# Fitting a minibinder to a Bacillota Se/S carrier protein-like domain

This site asks a binder to cover exposed hydrophobic side chains while satisfying the polar groups around them. Valine, leucine, methionine, proline and isoleucine form a surface across helix and strand, with glutamate and lysines on one flank and serines on the other. The target is a putative Se/S carrier protein-like domain-containing protein from Bacillota, possibly represented here by a single domain.

Target sequence: MERFYVGTFHSVSHALRFEKLLKNHNLDVAMIPVPRVISSSCGIAARFSEQALPSVQALLTEDGDDVESIYLLSYEGKKVHAERLAGPWDNDS

Starting 63-residue minibinder: PSMSREELEEGIREYPFFARFIMEQLKTGAMTEEELVRRFGEDEEMRVFIRAAVAEARRILNQ

Structure prediction before any mutation:
């Protein structure tokens, strides 16, 4: 079973601003095409590990409206499940 | 308008994950240069960067 987290963004510009935050913190993050099971405003997403999640969330608390949502993706064979996580991105604006 | 080597290297240092994303799409054949520009080139500066990054990725991959 494979699990990882995916952060979506409002635009490519938002994704790039978030990348700048990440590079200064040496986090295990990579950009990927948004997985098909996720609906988002932008076609690029950030994939990161469970170990990186607390650091990513801390960065979003300090500096970030860049992230649209964070999902947990779980792969069991060919089955894929995406669970949207609750977080600061849930605020009404 | 093309991007100088110095400008490209600076852009890659500023956005290493995006540059790697571009290279991986070319390496796997998942997207063409034009698709990358169309989908991710939100303004002219970004389109120029994407094309320059594609050219650099092709040199590294010998394509």
């Amino acid at each position: 079973m494979e699990r990882f987290y995916v952060g979506t963004f409002h635009s490519v510009s938002h994704a790039l601003r978030f990348e700048k935050l990440l590079k200064n913190h040496n986090l295990d993050v990579a950009m990927i095409p948004v997985p098909r099971v996720i609906s988002s405003s932008c076609g690029i997403a950030a994939r990161f590990s469970e170990q990186a999640l607390p650091s990513v969330q801390a960065l979003l608390t300090e500096d970030g409206d860049d992230v649209e949502s964070i999902y947990l993706l779980s792969y069991e064979g060919k089955k894929v499940h995406a669970e949207r996580l609750a977080g600061p991105w849930d605020n009404d604006s | 308008p093309s991007m100088s080597r110095e400008e490209l290297e600076e852009g890659i240092r500023e956005y290493p994950f995006f540059a790697r994303f571009i290279m991986e799409q070319l390496k796997t054949g998942a997207m063409t240069e034009e698709e990358l520009v169309r989908r991710f080139g939100e303004d002219e500066e970004m389109r120029v960067f994407i094309r320059a990054a594609v050219a650099e990725a092709r040199r590294i991959l010998n394509q």

All structures and outcomes here are computed, from predicted complexes assessed at their interface, and none is measured.

The starting binder lays Y15, F17, F18, F21 and F40 across the site. Its E14 forms a salt bridge with target K20, and its E42 hydrogen-bonds to the start of a target helix. Each step edits the incumbent, meaning the best design so far.

## Step 1: R39V+E42S

Binder R39, in helix 3, only grazes target G43. Loop residue E42 rests against target S11 and V12, and hydrogen-bonds to the S13 side chain and the backbone of V12 and S13. Scoring R39V+E42S suggests far poorer binding, and the binder cannot be placed reliably. Serine probably lacks the reach and charge to replace glutamate, though the edits are not separated.

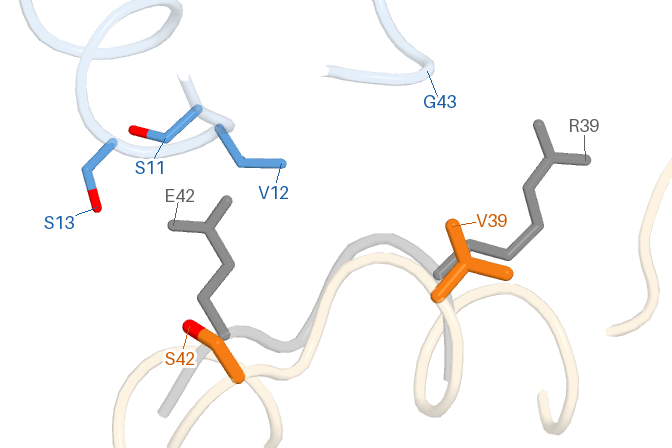
R39V+E42S near target S11, V12, S13 and G43, with old side chains gray, new ones orange and target residues blue. Each close-up shows one of several predicted models, with close polar atoms joined by dashes; some don't hold up in repeat predictions, and the text doesn't count them.

## Step 2: R13T+F21G

In helix 1, the backbone of binder R13 hydrogen-bonds to target K23, while F21 in helix 2 covers target M31, I32, P33 and I44. R13T+F21G makes for a much worse predicted binder, with no dependable arrangement. Threonine could keep a backbone bond, so stripping the ring from the hydrophobic strands is the likelier cause.

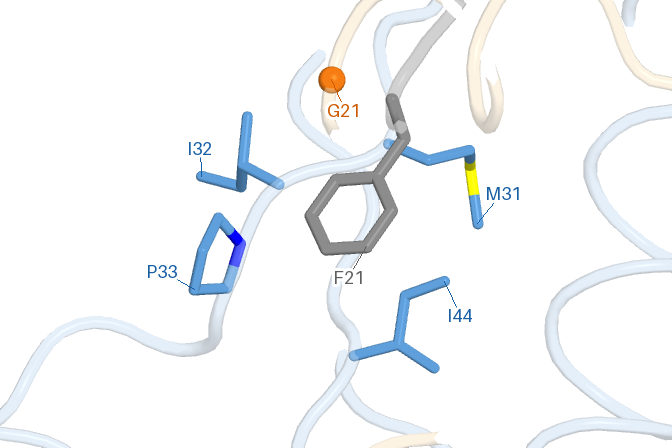
F21G beside target M31, I32, P33 and I44.

## Step 3: F18I+M31L

Binder F18, in helix 2, contacts target L16, M31 and I44 and bonds through its backbone to E19. The binder's own M31, in a loop, brushes target P33. With F18I+M31L, the design is expected to bind far less tightly, and its placement is uncertain. Isoleucine is still hydrophobic, so the ring's size and flat shape may matter.

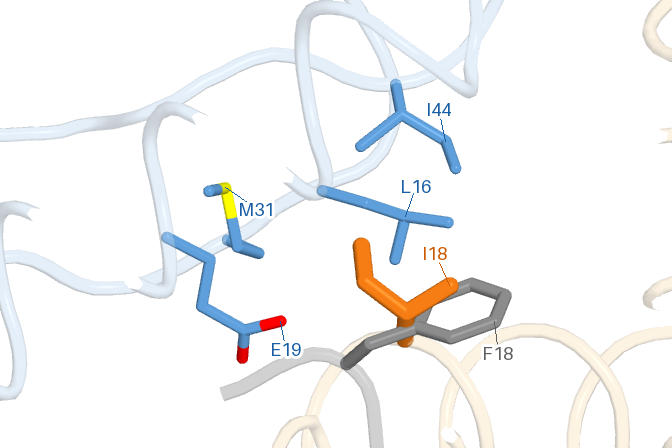
F18I among target L16, E19, M31 and I44.

## Step 4: R13K+F18H+E42Q

These edits span the interface: binder R13 bonds to target K23, F18 occupies the hydrophobic centre, and E42 bonds to target V12 and S13. What they produce in the model is much weaker binding, without a trustworthy complex. Histidine keeps a ring but adds polarity, and glutamine keeps the length but drops the charge. Either could be costly.

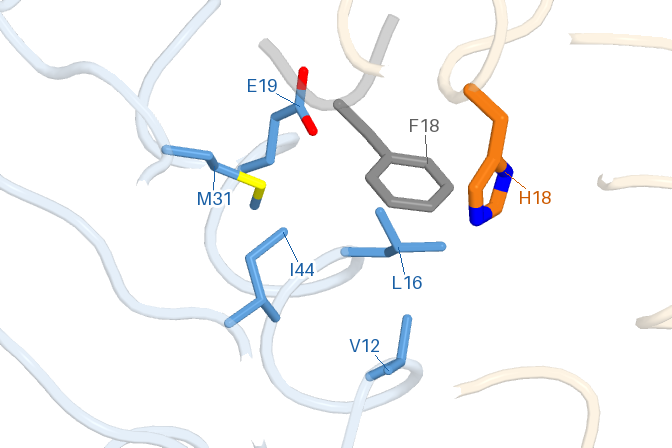
F18H with target V12, L16, E19, M31 and I44.

## Step 5: F17H+F18V

Binder F17 lies against target E19 and M31 and, like its neighbour F18, offers E19 a backbone hydrogen bond. With F17H+F18V, the binder is predicted to grip far worse and finds no clear seat. Valine is probably too short to bridge target L16 and I44, although the histidine may contribute.

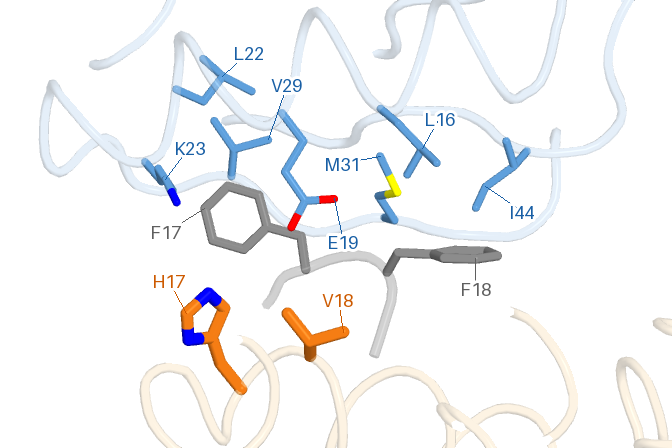
F17H+F18V facing target L16, E19, M31 and I44.

## Step 6: F40L+E42P

Binder F40, in helix 3, covers target V12, G43 and I44, next to the hydrogen bonds made by binder E42. With F40L+E42P included, the design is expected to underperform the incumbent badly, and no reliable contacts emerge. Leucine offers less surface and proline has no carboxylate, so both packing and bonding around target V12 plausibly suffer.

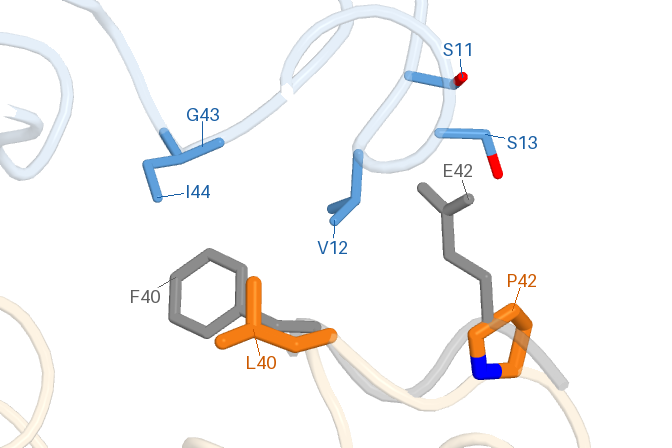
F40L+E42P near target S11, V12, S13, G43 and I44.

## Step 7: Y15L+R39N

Binder Y15, in the loop before helix 2, lies along target L16, E19 and K20, while binder R39 skims target G43. Scoring Y15L+R39N suggests much poorer binding, with the orientation unresolved. A broad ring may suit this helical face better than leucine does, but a role for the arginine cannot be excluded.

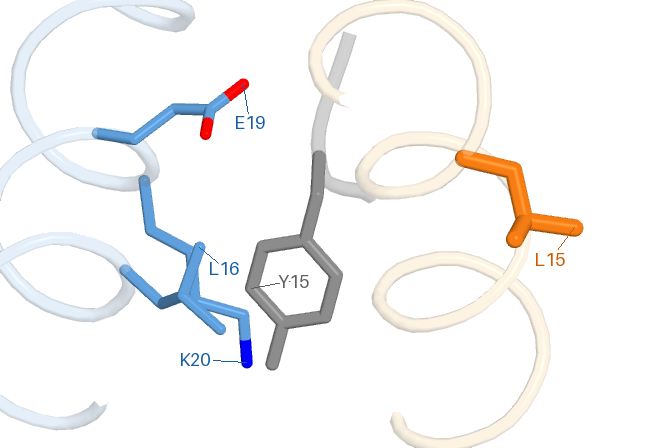
Y15L alongside target L16, E19 and K20.

## Step 8: Y15E+F18R+F21M

Binder Y15, F18 and F21 together cover a strip from target K20 through L16 to P33. Y15E+F18R+F21M makes for a far worse modelled binder, with no credible docking. Replacing these rings with charges and a flexible methionine probably leaves the nonpolar surface poorly matched, since burying a charge means giving up its water.

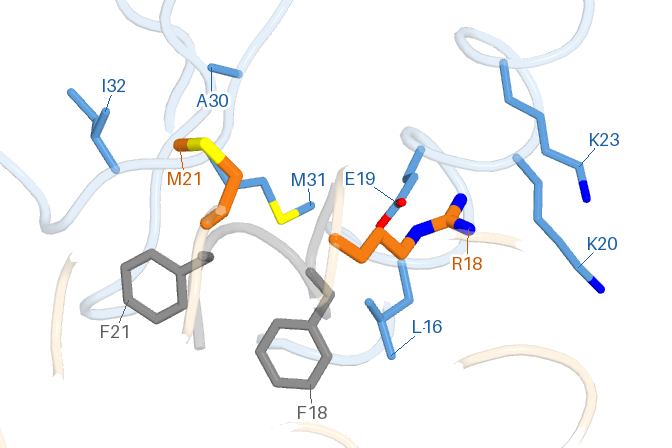
F18R+F21M with target L16, E19, K20, M31 and I32.

## Step 9: F17G+M23K

Both positions lie in binder helix 2. F17 leans on target E19 and M31, whereas M23 has no consistent partner. With F17G+M23K, the binder is expected to bind more tightly, and it becomes the incumbent.

G17 keeps the backbone hydrogen bond to target E19, although the ring's packing is gone and binder Y15 also loses its contact with E19. Position 17 therefore seems to contribute mainly through its backbone. K23 in the binder makes no regular contact, and lysine may simply suit an exposed position. The contacts do not explain the gain or assign it to either edit.

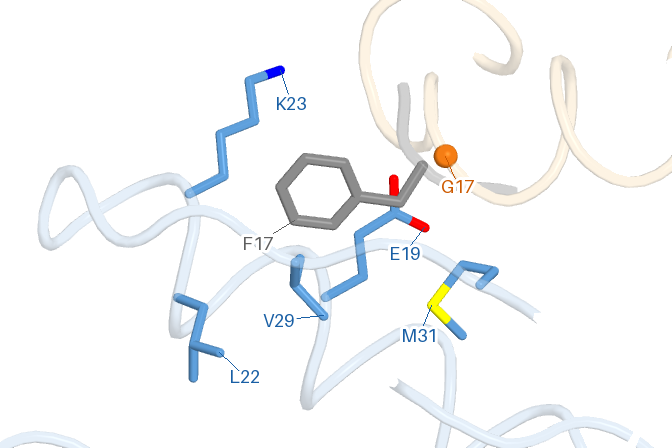
F17G near target E19, L22, K23, V29 and M31.

## Step 10: I22V+E24R

Neither I22 nor E24, both in binder helix 2, touches the target consistently. One edit trims a methyl group and the other reverses a charge. What I22V+E24R produces is tighter predicted binding, and both edits are carried forward.

The new side chains also stay clear of the target. Elsewhere, binder Y15 gains packing against target E19 and K20, while binder E14 loses its packing against K20. An indirect effect through helix packing or overall charge is plausible, but unproven.

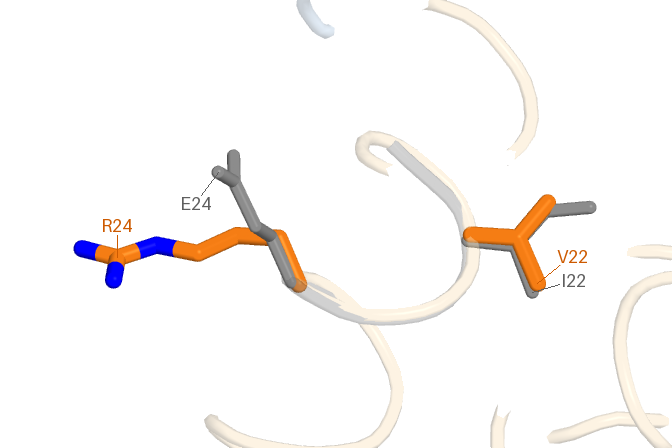
I22V+E24R, with no target residue close enough to draw.

## Step 11: G17H+F40Q

Binder G17 supplies a backbone bond to target E19, and binder F40 covers target V12, G43 and I44. With G17H+F40Q, the modelled grip is much worse and the binding geometry becomes uncertain. Position 17 accommodates a ring in the starting design, so a polar amide on the hydrophobic patch under F40 is the stronger suspect.

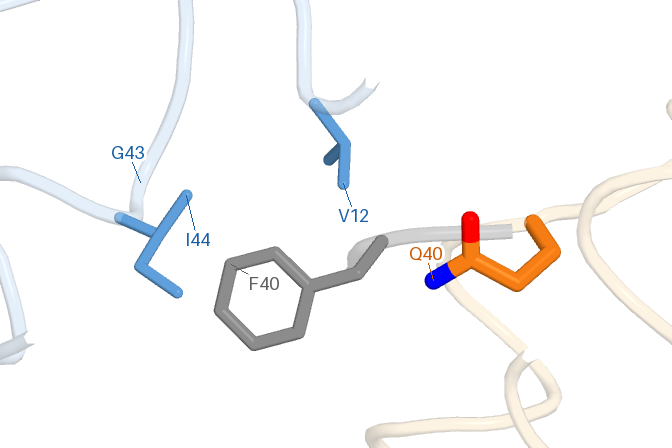
F40Q beside target V12, G43 and I44.

## Step 12: Y15F+A19F+M46L

Binder Y15 contacts target L16, E19 and K20. Binder A19, in helix 2, has no regular partner, and M46, in helix 4, now touches target V12 and L16. With Y15F+A19F+M46L included, the design is predicted to outbind the incumbent, and replaces it.

F15 keeps only target L16, L46 keeps only target V12, and F19 makes no lasting target contact. Binder E42 picks up packing against target S11. The edited residues touch less of the target, so the benefit may come from a better-organized binder core or a closer nonpolar fit. No single edit can take the credit.

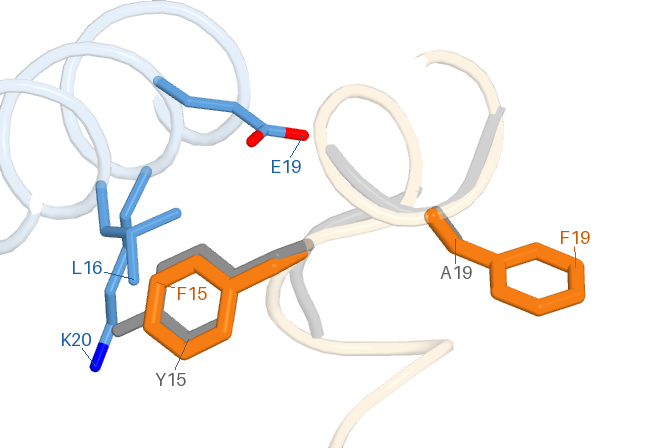
Y15F+A19F near target L16, E19 and K20.

## Step 13: R13Q+E42V

Binder R13 and E42 hydrogen-bond at opposite ends of the site, to target K23 and to the V12 and S13 backbone respectively. Scoring R13Q+E42V suggests far poorer binding. The binder docks differently, with Q13 grazing target R36 and V42 against target I32. Valine's side chain cannot accept hydrogen bonds, which fits a role for glutamate in setting the orientation.

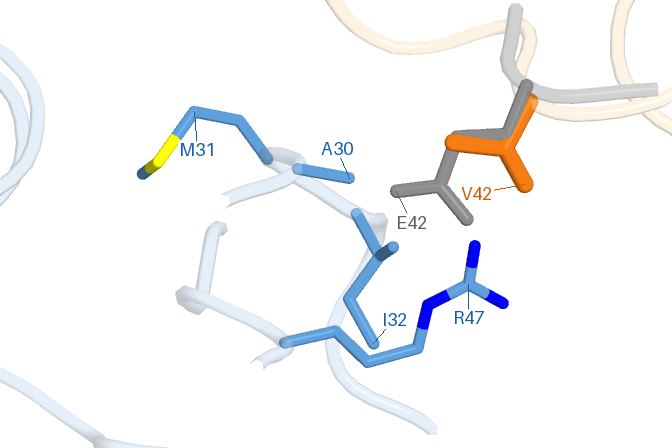
E42V with target A30, M31, I32 and R47.

## Step 14: F15G+V37I

Binder F15 rests on target L16, while V37 in binder helix 3 stays off the interface. F15G+V37I makes for a much worse predicted binder that cannot be confidently positioned. Glycine probably both uncovers L16 and loosens the loop, though the larger isoleucine could also disturb the fold.

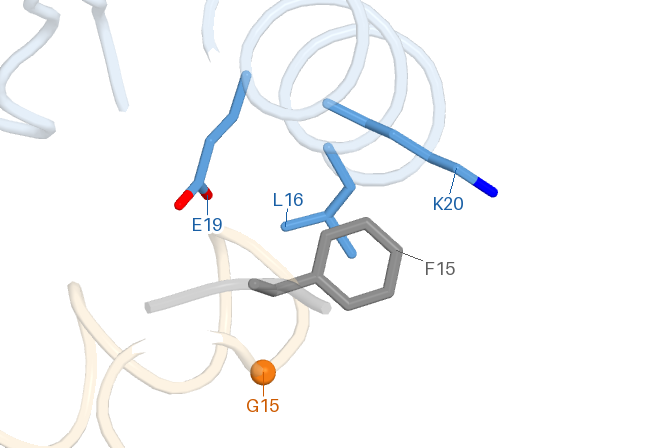
F15G beside target L16, E19 and K20.

## Step 15: Q25V+E42R+L46M

Binder Q25, in helix 2, just reaches target P33. Binder E42 bonds to the backbone of target V12 and S13, and L46 leans on that same valine. With Q25V+E42R+L46M, binding is expected to be far less tight.

The binder shifts: V25 has no steady partner, R42 brushes target A30 and M31, and M46 meets target P33. Earlier incumbents tolerate methionine at 46, so the charge reversal at 42 is the likeliest cause.

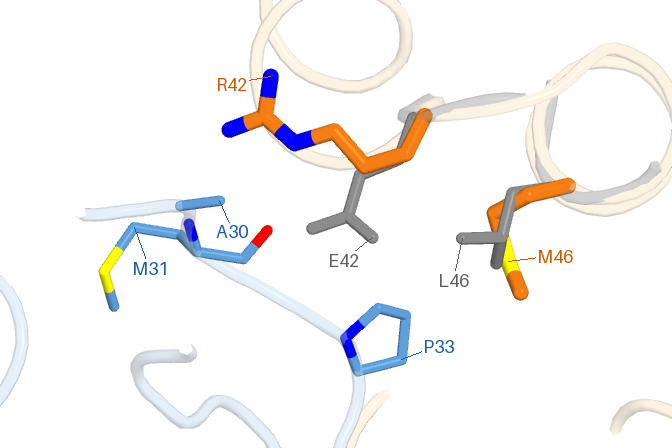
E42R+L46M with target A30, M31 and P33.

## Step 16: F15H+F21Y+E42F

Binder F15 covers target L16, F21 covers the target's strands, and E42 engages the start of its helix. What F15H+F21Y+E42F produces is much weaker computed binding, with no well-defined complex. The edits add polarity at hydrophobic contacts and remove it where hydrogen bonds form, so any of them could be responsible.

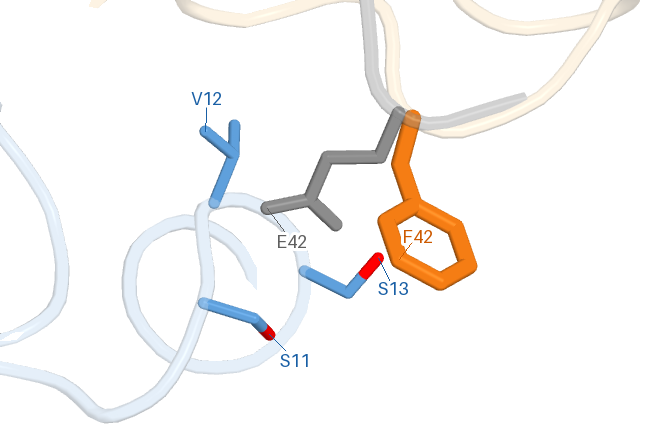
E42F near target S11, V12 and S13.

## Step 17: R13D+F21Y+E42V

Binder R13 bonds to target K23, F21 sits over target M31 to P33 and I44, and E42 bonds to target V12 and S13. With R13D+F21Y+E42V, the predicted grip is far worse and no placement is convincing. Losing the carboxylate may be enough, which leaves the cost of the tyrosine hydroxyl unknown.

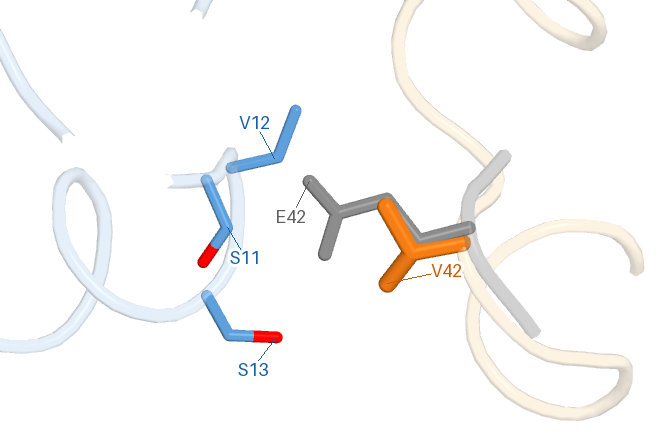
E42V beside target S11, V12 and S13.

## Step 18: F15Y+R20E

Binder F15 contacts target L16, and R20 in binder helix 2 lightly touches target V29. With F15Y+R20E included, the design is expected to track the incumbent closely, and the edits are not kept. Y15 still meets L16, while E20 has no stable contact. Unless the effects cancel, either ring serves at 15 and the arginine adds little.

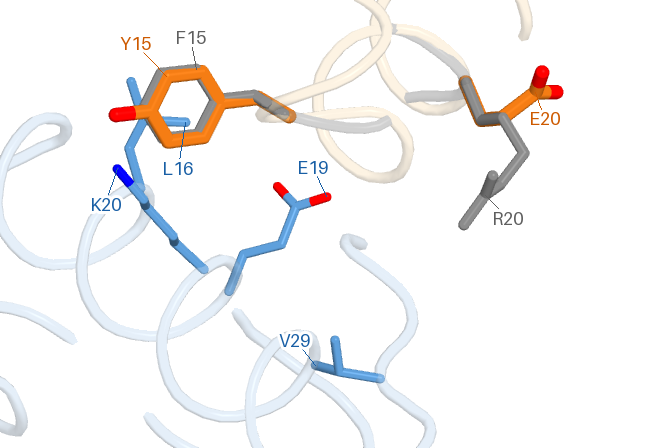
F15Y+R20E near target L16, E19, K20 and V29.

## Step 19: F18E+L46E

Binder F18 covers target L16 and I44 and bonds through its backbone to E19, while binder L46 contacts target V12. Scoring F18E+L46E suggests far poorer binding, without a reliable bound structure. Carboxylates are probably costly to bury here, and the one at 18 may also repel target E19.

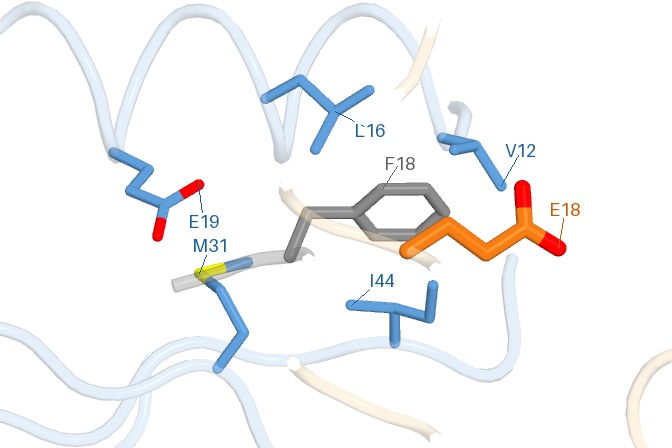
F18E among target V12, L16, E19, M31 and I44.

## Y15F+F17G+A19F+I22V+M23K+E24R+M46L

The best design overall comes from step 12 and includes the edits of steps 9 and 10. It is predicted to bind far better than the start, with a confidently modelled interface.

Final sequence: PSMSREELEEGIREFPGFFRFVKRQLKTGAMTEEELVRRFGEDEELRVFIRAAVAEARRILNQ

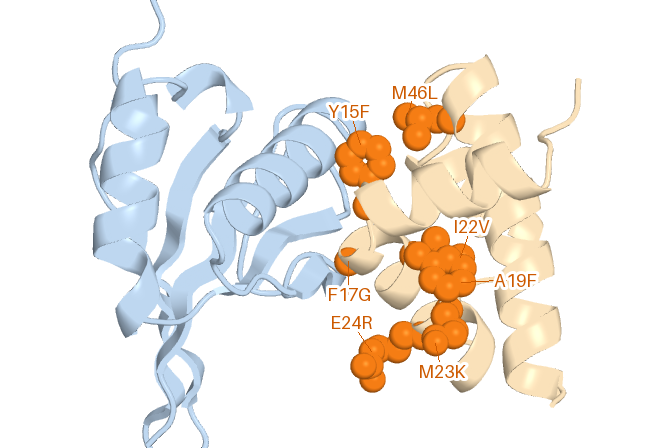
The whole final complex, with the target pale blue, the binder pale orange and side chains that differ from the start as orange spheres.

## What this target wants from a binder

The predictions favor an aromatic cover over the hydrophobic surface: binder F18 on target L16 and I44, F21 on target M31, I32, P33 and I44, and F40 on target V12, G43 and I44. Binder position 15 takes phenylalanine or tyrosine against target L16, and position 46 takes leucine or methionine against target V12.

At the edges, they favor glutamate at binder 42, whose carboxylate probably caps the free backbone amides of target V12 and S13. On the other flank, the backbones of binder 17 and 18 bond to target E19, with glycine sufficient at 17. Binder E14 pairs with target K20, while the binder's R13 backbone and P16 meet target K23.

The predictions argue against replacing binder F18, F21, F40 or E42, and against leucine, glutamate, glycine or histidine at 15. Every such variant fares far worse, though each carries other edits, so the individual costs are inferred. The favored designs leave those anchors intact and vary the residues beside and behind them, chiefly along helix 2.